# Designing an antibody against a bacterial ATP synthase subunit domain

The target is a bacterial protein containing the N-terminal domain of the ATP synthase F1 delta/epsilon subunit. The binder is an antibody Fv, made of heavy-chain and light-chain variable domains.

Target sequence: MTTTDIKTNTTLSASIKSKEKILFDGTVRTISSVNERGPFDVLPLHANFITLILNYVILDKGLSTERRFDIEKGVLYVLSNKVDVYVGI

Starting antibody: VH: EVQLVESGGALVQPGRSLRLSCAASGFTFSSYAMHWVRQAPGKGLEWVSGITSNGSKIGYADSVKGRFTISRDNAKNSLYLQVNSLRAEDTALYYCVKGGFESGPKFTPINVLGYWGQGTLVTVSS VL: DIVMTQFPLSLPVTPGEPASISCRSSQSRLDKDKSLLRDWYLQKPGQSPQLLIYLLWIQDSGVPDRFSGSGSGTDFTLKISRVEAEDVGVYYCMQSLSNLTFGQGTRLEIK

Folding the sequences together gives this model.
């Protein structure tokens, strides 16, 4: 068995966009934000869903690669280990 | 500063043709979908046609299919609408509209109508 | 063909009071993600239309927080928490699921 046979689902593909530009496009280990139910995290292989989000989007929360985007309102969409985030900045 | 300047509107008889133009500036024209939206005098808004940033996909409202042709020239930052076989119901102010940002191939583009020109008036009367 | 039906068509409002405009899509089947392709536009007297809200609830740059969007399924709503004189004009809902389709417009007036 080679390392290519080991599951490579320790990351997910993420994009953060506004109406005018791409703020982030790449791979991350986690995405964290806030919706109507409170704070939540998206991990690799998360089930598909869509939610309205607010306040922030944090990439790799708690890791050395952590990045934070302050937002007012947004939409977060998870499909097949890809996360699209649209924000009103 | 984003600017969209439409031209080519005129008073014409039914059955005639016009070519509408839109000169764009203040943004990277080749990164955005573009649209034409029209408004008949005293009426609401009607989407007419749209074109993707690279021209690969084009849409038309049913009311203009087969008669209107949208095109763009990214080298000239220009959007066009060829309007043929004009009818009285085509009388309207025609807006050039900056659409959604289309950089990044993986995700569904947002079809927002983010910036509108002042329009060019087409009047079709017998 | 998707039809967007707005109500009311005429909306007189006293300044400082709330206003609400509703829009309904004729489409009978709607995936959850596609229900977010809902925008609101304002055409002030003598002006070109301007974007207010996109993706159901995101304000465009410079749009005051008193404007908010919401909705589910085939129904979505624009709310103005406190109407100001500068808010007069015609409000259009729009869907972009397939071709783009506007509602017929709601004229907001100060009474």
């Amino acid at each position: 068995m080679t390392t290519t046979d080991i599951k490579t689902n320790t990351t997910l593909s993420a994009s953060i966009k506004s109406k005018e530009k791409i703020l982030f496009d790449g791979t991350v280990r986690t995405i964290s934000s806030v919706n109507e139910r409170g704070p939540f995290d998206v991990l690799p292989l998360h089930a598909n869903f869509i939610t309205l989000i607010l306040n922030y989007v944090i990439l790799d929360k708690g890791l050395s690669t952590e990045r934070r985007f302050d937002i007012e309102k947004g939409v977060l969409y998870v499909l097949s280990n890809k996360v699209d985030v649209y924000v009103g900045i | 500063e984003v600017q969209l300047v439409e031209s080519g509107g005129a008073l014409v008889q039914p059955g005639r043709s016009l070519r509408l133009s839109c000169a764009a500036s203040g943004f990277t024209f080749s990164s955005y979908a573009m649209h034409w939206v029209r408004q008949a005098p005293g009426k609401g808004l009607e989407w007419v046609s749209g074109i993707t940033s690279n021209g690969s996909k084009i849409g038309y409202a049913d009311s203009v299919k087969g008669r209107f042709t949208i095109s763009r020239d990214n080298a000239k930052n220009s959007l066009y609408l060829q309007v043929n076989s004009l009818r009285a119901e085509d009388t309207a102010l025609y807006y050039c509209v900056k659409g959604g940002f289309e950089s990044g191939p993986k995700f569904t583009p947002i079809n927002v109508l983010g910036y509108w020109g002042q329009g060019t008036l087409v009047t079709v009367s017998s | 063909d998707i039809v967007m039906t707005q109500f009311p068509l005429s909306l007189p409002v006293t300044p400082g009071e709330p206003a609400s405009i509703s829009c309904r899509s004729s489409q009978s089947r709607l995936d959850k993600d596609k229900s977010l392709l809902r925008d609101w536009y304002l055409q002030k007297p003598g002006q070109s239309p301007q974007l207010l809200i996109y993706l159901l609830w995101i304000q465009d740059s410079g749009v005051p927080d008193r404007f908010s969007g919401s909705g589910s399924g085939t129904d979505f709503t624009l709310k103005i928490s406190r109407v100001e004189a500068e808010d007069v004009g015609v409000y259009y809902c729009m869907q972009s699921l397939s071709n783009l389709t506007f509602g017929q417009g709601t004229r907001l007036e100060i009474k």

The site lies mostly on β-strands. It includes a nonpolar patch around target I50, L52 and L54, the aromatic side chains of Y77 and Y86, and a loop bearing K19 and E20. The antibody meets it chiefly through CDR-H3, CDR-L1 and CDR-L2. Residues are numbered sequentially along each chain.

All structures and binding outcomes described here are computed, and none has been measured. Each trial is compared with the parent sequence, meaning the best design up to that point.

## Trial 1: Light-chain I58L/Q59N

The light-chain double replacement I58L/Q59N is predicted to bind more weakly. In the parent sequence, I58 of CDR-L2 rests against target G74, while Q59 lies along target K73 and hydrogen bonds to it. Leucine moves the side-chain branch, and asparagine shortens the amide's reach. Either could spoil the fit, but the variant has no reliable modelled pose, and their effects cannot be separated. Both are discarded.

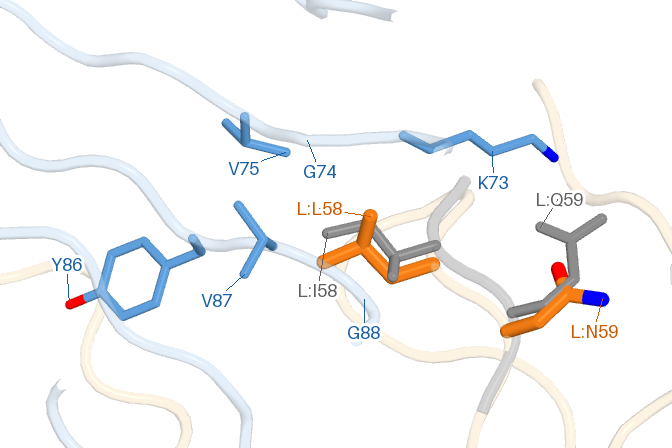
Light-chain I58L/Q59N near target K73, G74 and V87, with old side chains in gray, new ones in orange and target residues in blue. In every panel, a dashed line is a polar contact in that particular model; the text counts only contacts that most of the models share.

## Trial 2: Heavy-chain G104S

Heavy-chain G104S is expected to leave affinity about the same. This CDR-H3 glycine only grazes target I22, and serine makes similarly slight contact with target D25. Elsewhere, heavy-chain F107 reaches target A14 and light-chain I58 reaches target K73, without evident benefit. The position seems to have room for a small side chain, but the parent sequence is retained.

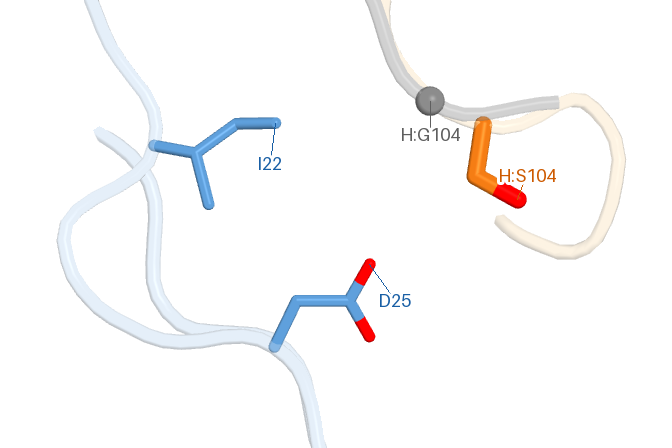
Heavy-chain G104S with target I22 and D25.

## Trial 3: Light-chain N99P

With light-chain N99P, the antibody is predicted to bind more tightly. Neither residue at this CDR-L3 position makes lasting contact with the target, although light-chain I58 gains contact with target K73. That contact also appeared in trial 2, so it is a poor explanation. Proline restricts backbone rotation and may steady the antibody's own structure. N99P enters the parent sequence.

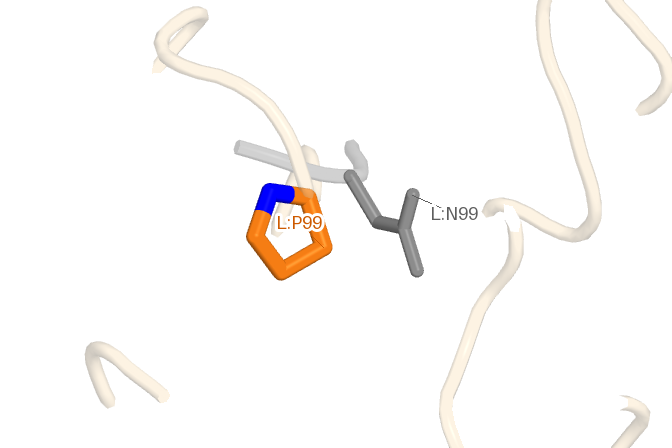
Light-chain N99P, with no target residue near enough to show.

## Trial 4: Light-chain W57F

Light-chain W57F is expected to reduce affinity sharply. The CDR-L2 tryptophan covers target L52, I53, L54 and K73 and hydrogen bonds to the backbone of target G74. Phenylalanine remains aromatic, but it is smaller and lacks the indole NH that can donate such a bond. No dependable pose emerges for the variant, so these explanations rest on chemistry alone. Tryptophan stays.

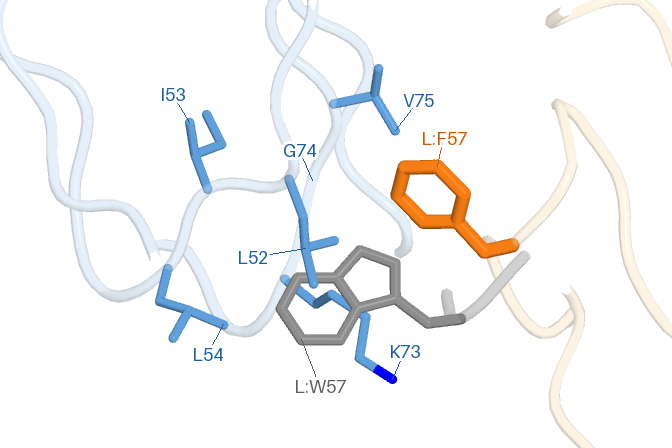
Light-chain W57F beside target L52, I53, L54, K73 and G74.

## Trial 5: Light-chain D33L

The light-chain D33L variant is predicted to bind more tightly. In CDR-L1, aspartate lies against target I50 and Y77, and its backbone hydrogen bonds to Y77. Leucine contacts the same residues without that bond. Burying a carboxylate against nonpolar groups means stripping away its water, so leucine probably suits this surface well enough to outweigh the lost bond. D33L is carried forward alongside N99P.

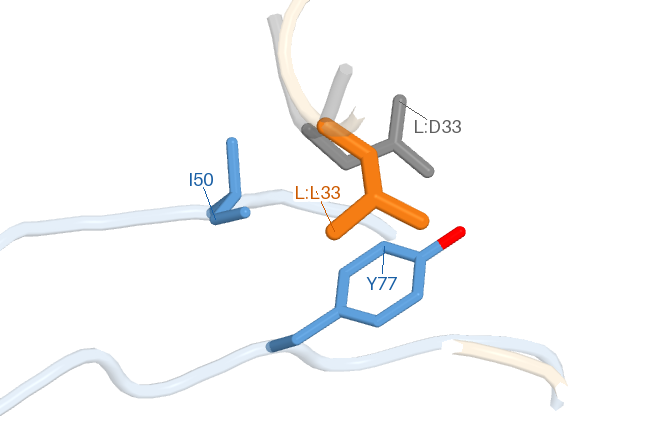
Light-chain D33L against target I50 and Y77.

## Trial 6: Heavy-chain E102S

Heavy-chain E102S is expected to reduce affinity greatly, although neither glutamate nor serine holds a steady contact with the target. The losses occur farther along CDR-H3, where heavy-chain F107 leaves target K82, I110 leaves target Y86, and V112 leaves target K19. Glutamate may help maintain the loop's shape or charge balance, but its own contacts offer no explanation. The replacement is dropped.

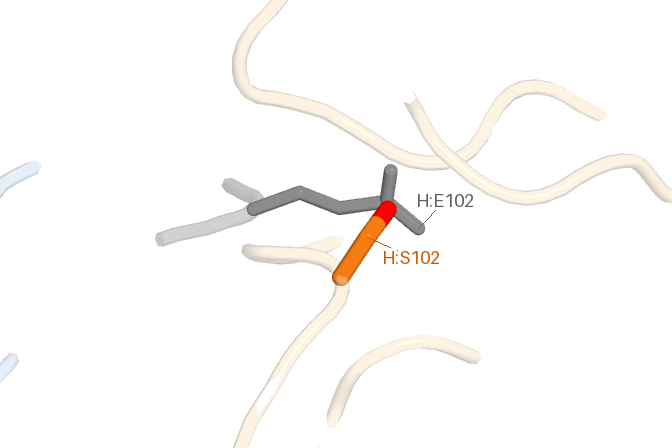
Heavy-chain E102S, with no target residue within drawing range.

## Trial 7: Light-chain D60Q

After light-chain D60Q, the antibody is predicted to bind much more weakly. D60 of CDR-L2 forms a salt bridge with target K19, whereas the neutral glutamine finds no lasting partner. The pose shifts, with heavy-chain F107 losing target K82 and D84, and heavy-chain I110 losing target Y86. The charge pair therefore appears to help position the whole antibody. Aspartate is kept.

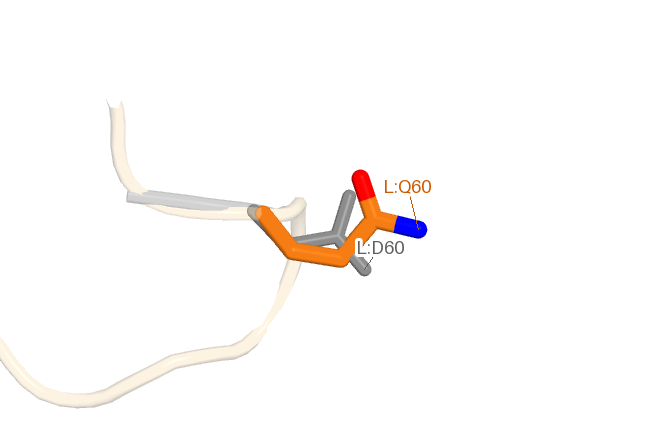
Light-chain D60Q, with the old binder laid onto the new pose and no target residue close enough to draw.

## Trial 8: Heavy-chain G100L/T108V

Together, heavy-chain G100L/T108V are expected to reduce affinity. Unlike glycine, L100 lies against target K19 and forms a backbone-to-backbone hydrogen bond with target E20. At position 108, threonine's contact with target Y86 gives way to valine's slight touch on D84 and Y86.

Heavy-chain F101 moves from target E20 toward K17, S18 and Y86. Target E20 also loses its hydrogen bond with heavy-chain Y32 and its salt bridge with heavy-chain K98. The losses apparently outweigh the gains, though neither replacement can be singled out. The pair is not adopted.

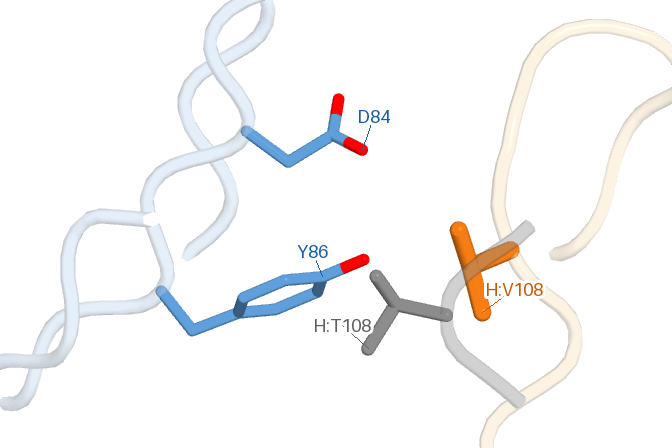
Heavy-chain T108V near target D84 and Y86, with the old binder laid onto the new pose.

## Trial 9: Heavy-chain G104S

Heavy-chain G104S, now in a parent sequence carrying light-chain D33L/N99P, leaves predicted affinity essentially unchanged. Neither glycine nor serine steadily contacts the target. Nearby, heavy-chain K106 gains a salt bridge with target D25, but exposed charge pairs compete with water and often contribute little. Glycine remains for now.

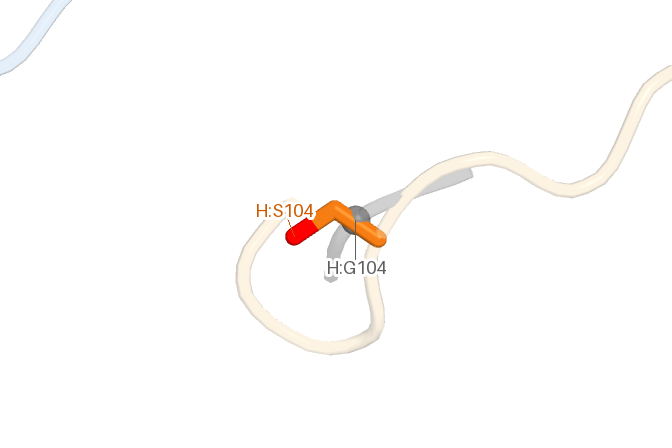
Heavy-chain G104S, with no target residue close enough to appear.

## Trial 10: Light-chain W57F

In the current parent sequence, light-chain W57F is again predicted to bind far more weakly. This time the variant's contacts can be examined. Phenylalanine still touches target L52 and K73 but loses I53, L54 and the hydrogen bond to the G74 backbone. This supports the inference that both the breadth of the indole ring and its NH matter. W57 is retained.

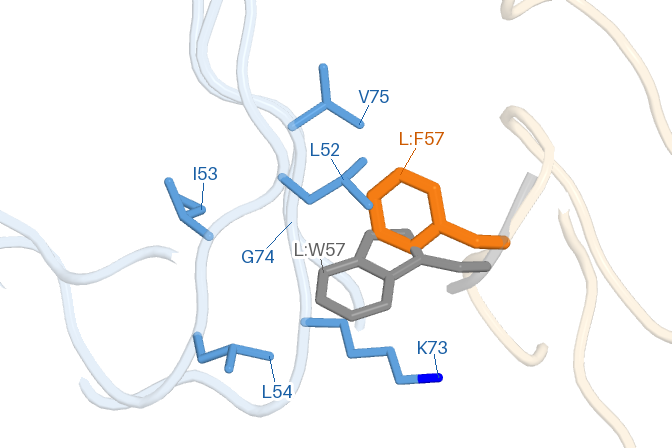
Light-chain W57F with target L52, I53, L54, K73 and G74.

## Trial 11: Heavy-chain S103D and light-chain Y54S

Combining heavy-chain S103D with light-chain Y54S is expected to reduce affinity substantially. Serine and aspartate at CDR-H3 position 103 both only brush target K17 and I22. Light-chain Y54, a framework residue, lies against target K19, and serine loses that contact.

CDR-H3 also rearranges. Heavy-chain F101 trades target E20 for K17 and P105 gains target K17 and D84, while F107 loses target K82 and I110 loses target Y86. Removing the ring beside K19 is a plausible cause, but the added charge may also contribute. Neither replacement is kept.

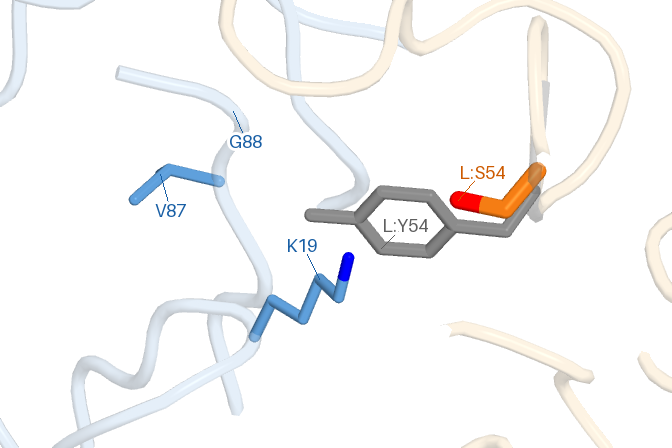
Light-chain Y54S near target K19, V87 and G88.

## Trial 12: Light-chain D60N

Light-chain D60N is predicted to bind much more weakly. Asparagine is close to aspartate in size and shape, but it cannot form the salt bridge with target K19. The variant's pose is too uncertain to inspect. Taken with D60Q, the result suggests that the negative charge is what matters, since neutral amides of either length fare poorly. D60 stays.

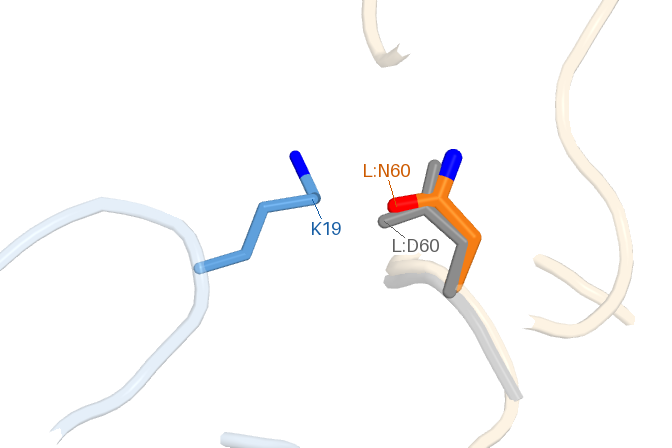
Light-chain D60N and target K19, with the variant laid onto the earlier design's pose.

## Trial 13: Heavy-chain G100L/G104T

Heavy-chain G100L/G104T is expected to enhance affinity. Neither glycine has a steady target contact. L100 again lies against target K19 and makes a backbone-to-backbone hydrogen bond with E20, while T104 settles against target I22 and D25. Heavy-chain F101 moves from target E20 and K21 to K17, S18 and K19, and heavy-chain Y32 loses its hydrogen bond to target E20.

Replacing the glycines may both fill space and stiffen CDR-H3. Unlike in trial 8, heavy-chain T108 and the salt bridge from heavy-chain K98 to target E20 are preserved. Neither replacement is tested alone, so the gain belongs to the pair, and both join the parent sequence.

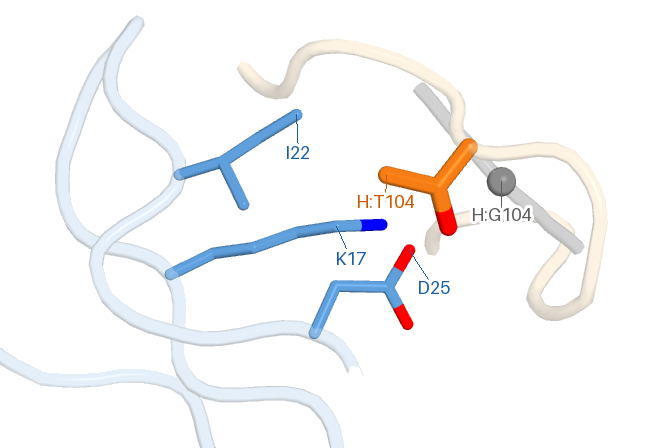
Heavy-chain G104T beside target K17, I22 and D25.

## Trial 14: Heavy-chain P109M

A large drop in predicted affinity follows heavy-chain P109M. Proline only skims target Y86, and methionine only skims target Y77. Elsewhere in CDR-H3, F101 loses target K19 and F107 loses target V83. Proline probably serves to shape the loop and position these aromatic side chains, which a flexible methionine would do less well. P109 is retained.

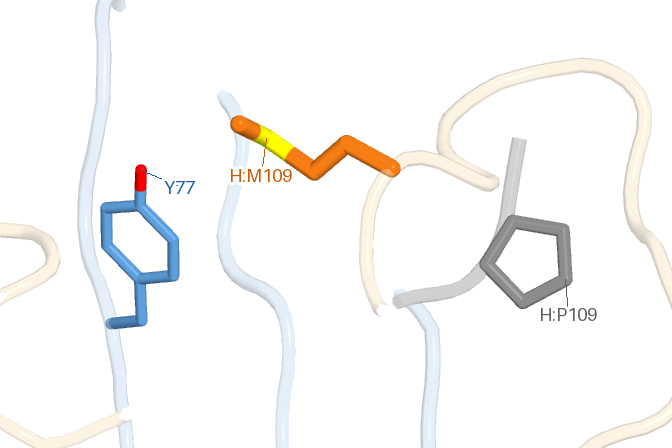
Heavy-chain P109M near target Y77, with the old binder laid onto the new pose.

## Trial 15: Heavy-chain S103W

The heavy-chain S103W variant is predicted to bind more weakly. Serine lightly touches target I22, whereas tryptophan, for all its size, finds no lasting contact. Heavy-chain T104 loses target I22, and the salt bridge between heavy-chain K98 and target E20 disappears. The bulky ring seems to disturb the loop without offering anything in return, so serine stays.

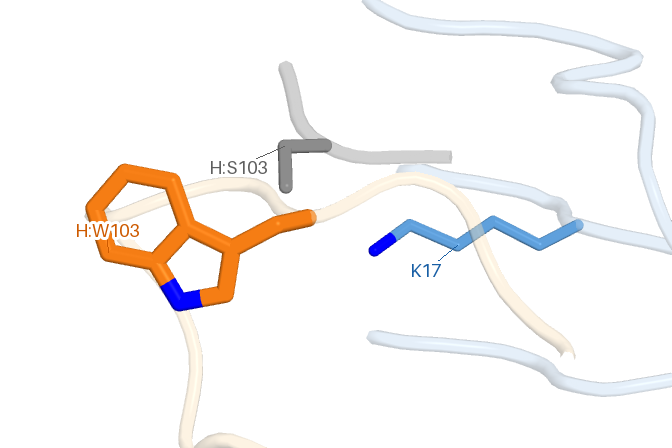
Heavy-chain S103W near target K17.

## Trial 16: Heavy-chain Y115M

Heavy-chain Y115M is expected to reduce affinity severely. In the parent sequence, this CDR-H3 tyrosine rests against target K19 and E20 and hydrogen bonds to E20. Methionine, lacking both ring and hydroxyl, makes no steady contact, and the antibody adopts a different pose. Tyrosine likely helps anchor the target loop, and it is kept.

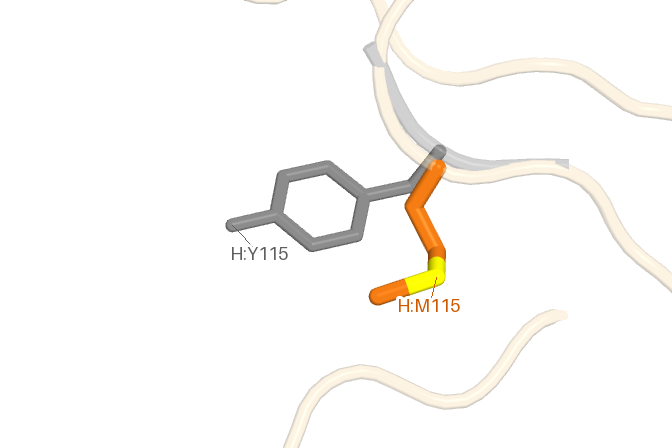
Heavy-chain Y115M, with the old binder laid onto the new pose and no target residue near enough to show.

## The final design

The best design is that of trial 13, carrying heavy-chain G100L/G104T and light-chain D33L/N99P. It is predicted to bind far more tightly than the starting antibody, and its interface is modelled with confidence. In this model, light-chain L33 has moved to target N48 and F49, and heavy-chain E102 contacts target I22.

Final antibody: VH: EVQLVESGGALVQPGRSLRLSCAASGFTFSSYAMHWVRQAPGKGLEWVSGITSNGSKIGYADSVKGRFTISRDNAKNSLYLQVNSLRAEDTALYYCVKGLFESTPKFTPINVLGYWGQGTLVTVSS VL: DIVMTQFPLSLPVTPGEPASISCRSSQSRLDKLKSLLRDWYLQKPGQSPQLLIYLLWIQDSGVPDRFSGSGSGTDFTLKISRVEAEDVGVYYCMQSLSPLTFGQGTRLEIK

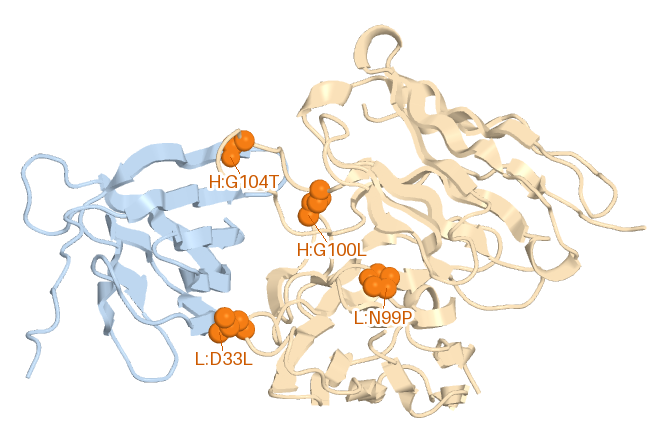
The final complex, with the target in pale blue, the binder in pale orange and side chains that differ from the start as orange spheres.

## What this target wants from a binder

The predictions favor a close hold on the target's K19 and E20 loop. K19 calls for a negative charge at light-chain position 60, while E20 is served by the positive charge of heavy-chain K98 and the ring and hydroxyl of heavy-chain Y115. Heavy-chain leucine 100 and threonine 104, favored as a pair, extend contact from this loop to target I22 and D25.

On the strands, the models favor tryptophan at light-chain position 57, covering target L52 through L54 and bonding to the G74 backbone. Leucine is preferred to aspartate at light-chain position 33. Heavy-chain F101, F107 and I110 supply nonpolar contact with the strands bearing target S15, D84 and Y86, though none is tested directly.

Residues with little direct contact also count: the predictions favor proline at light-chain 99 and heavy-chain 109, and glutamate at heavy-chain 102. They argue against shrinking light-chain W57, neutralizing light-chain D60, exchanging heavy-chain Y115 for methionine or placing tryptophan at heavy-chain 103. The paired replacements that alter light-chain I58 and Q59, light-chain Y54 or heavy-chain T108 are also disfavored, although their individual effects remain unresolved.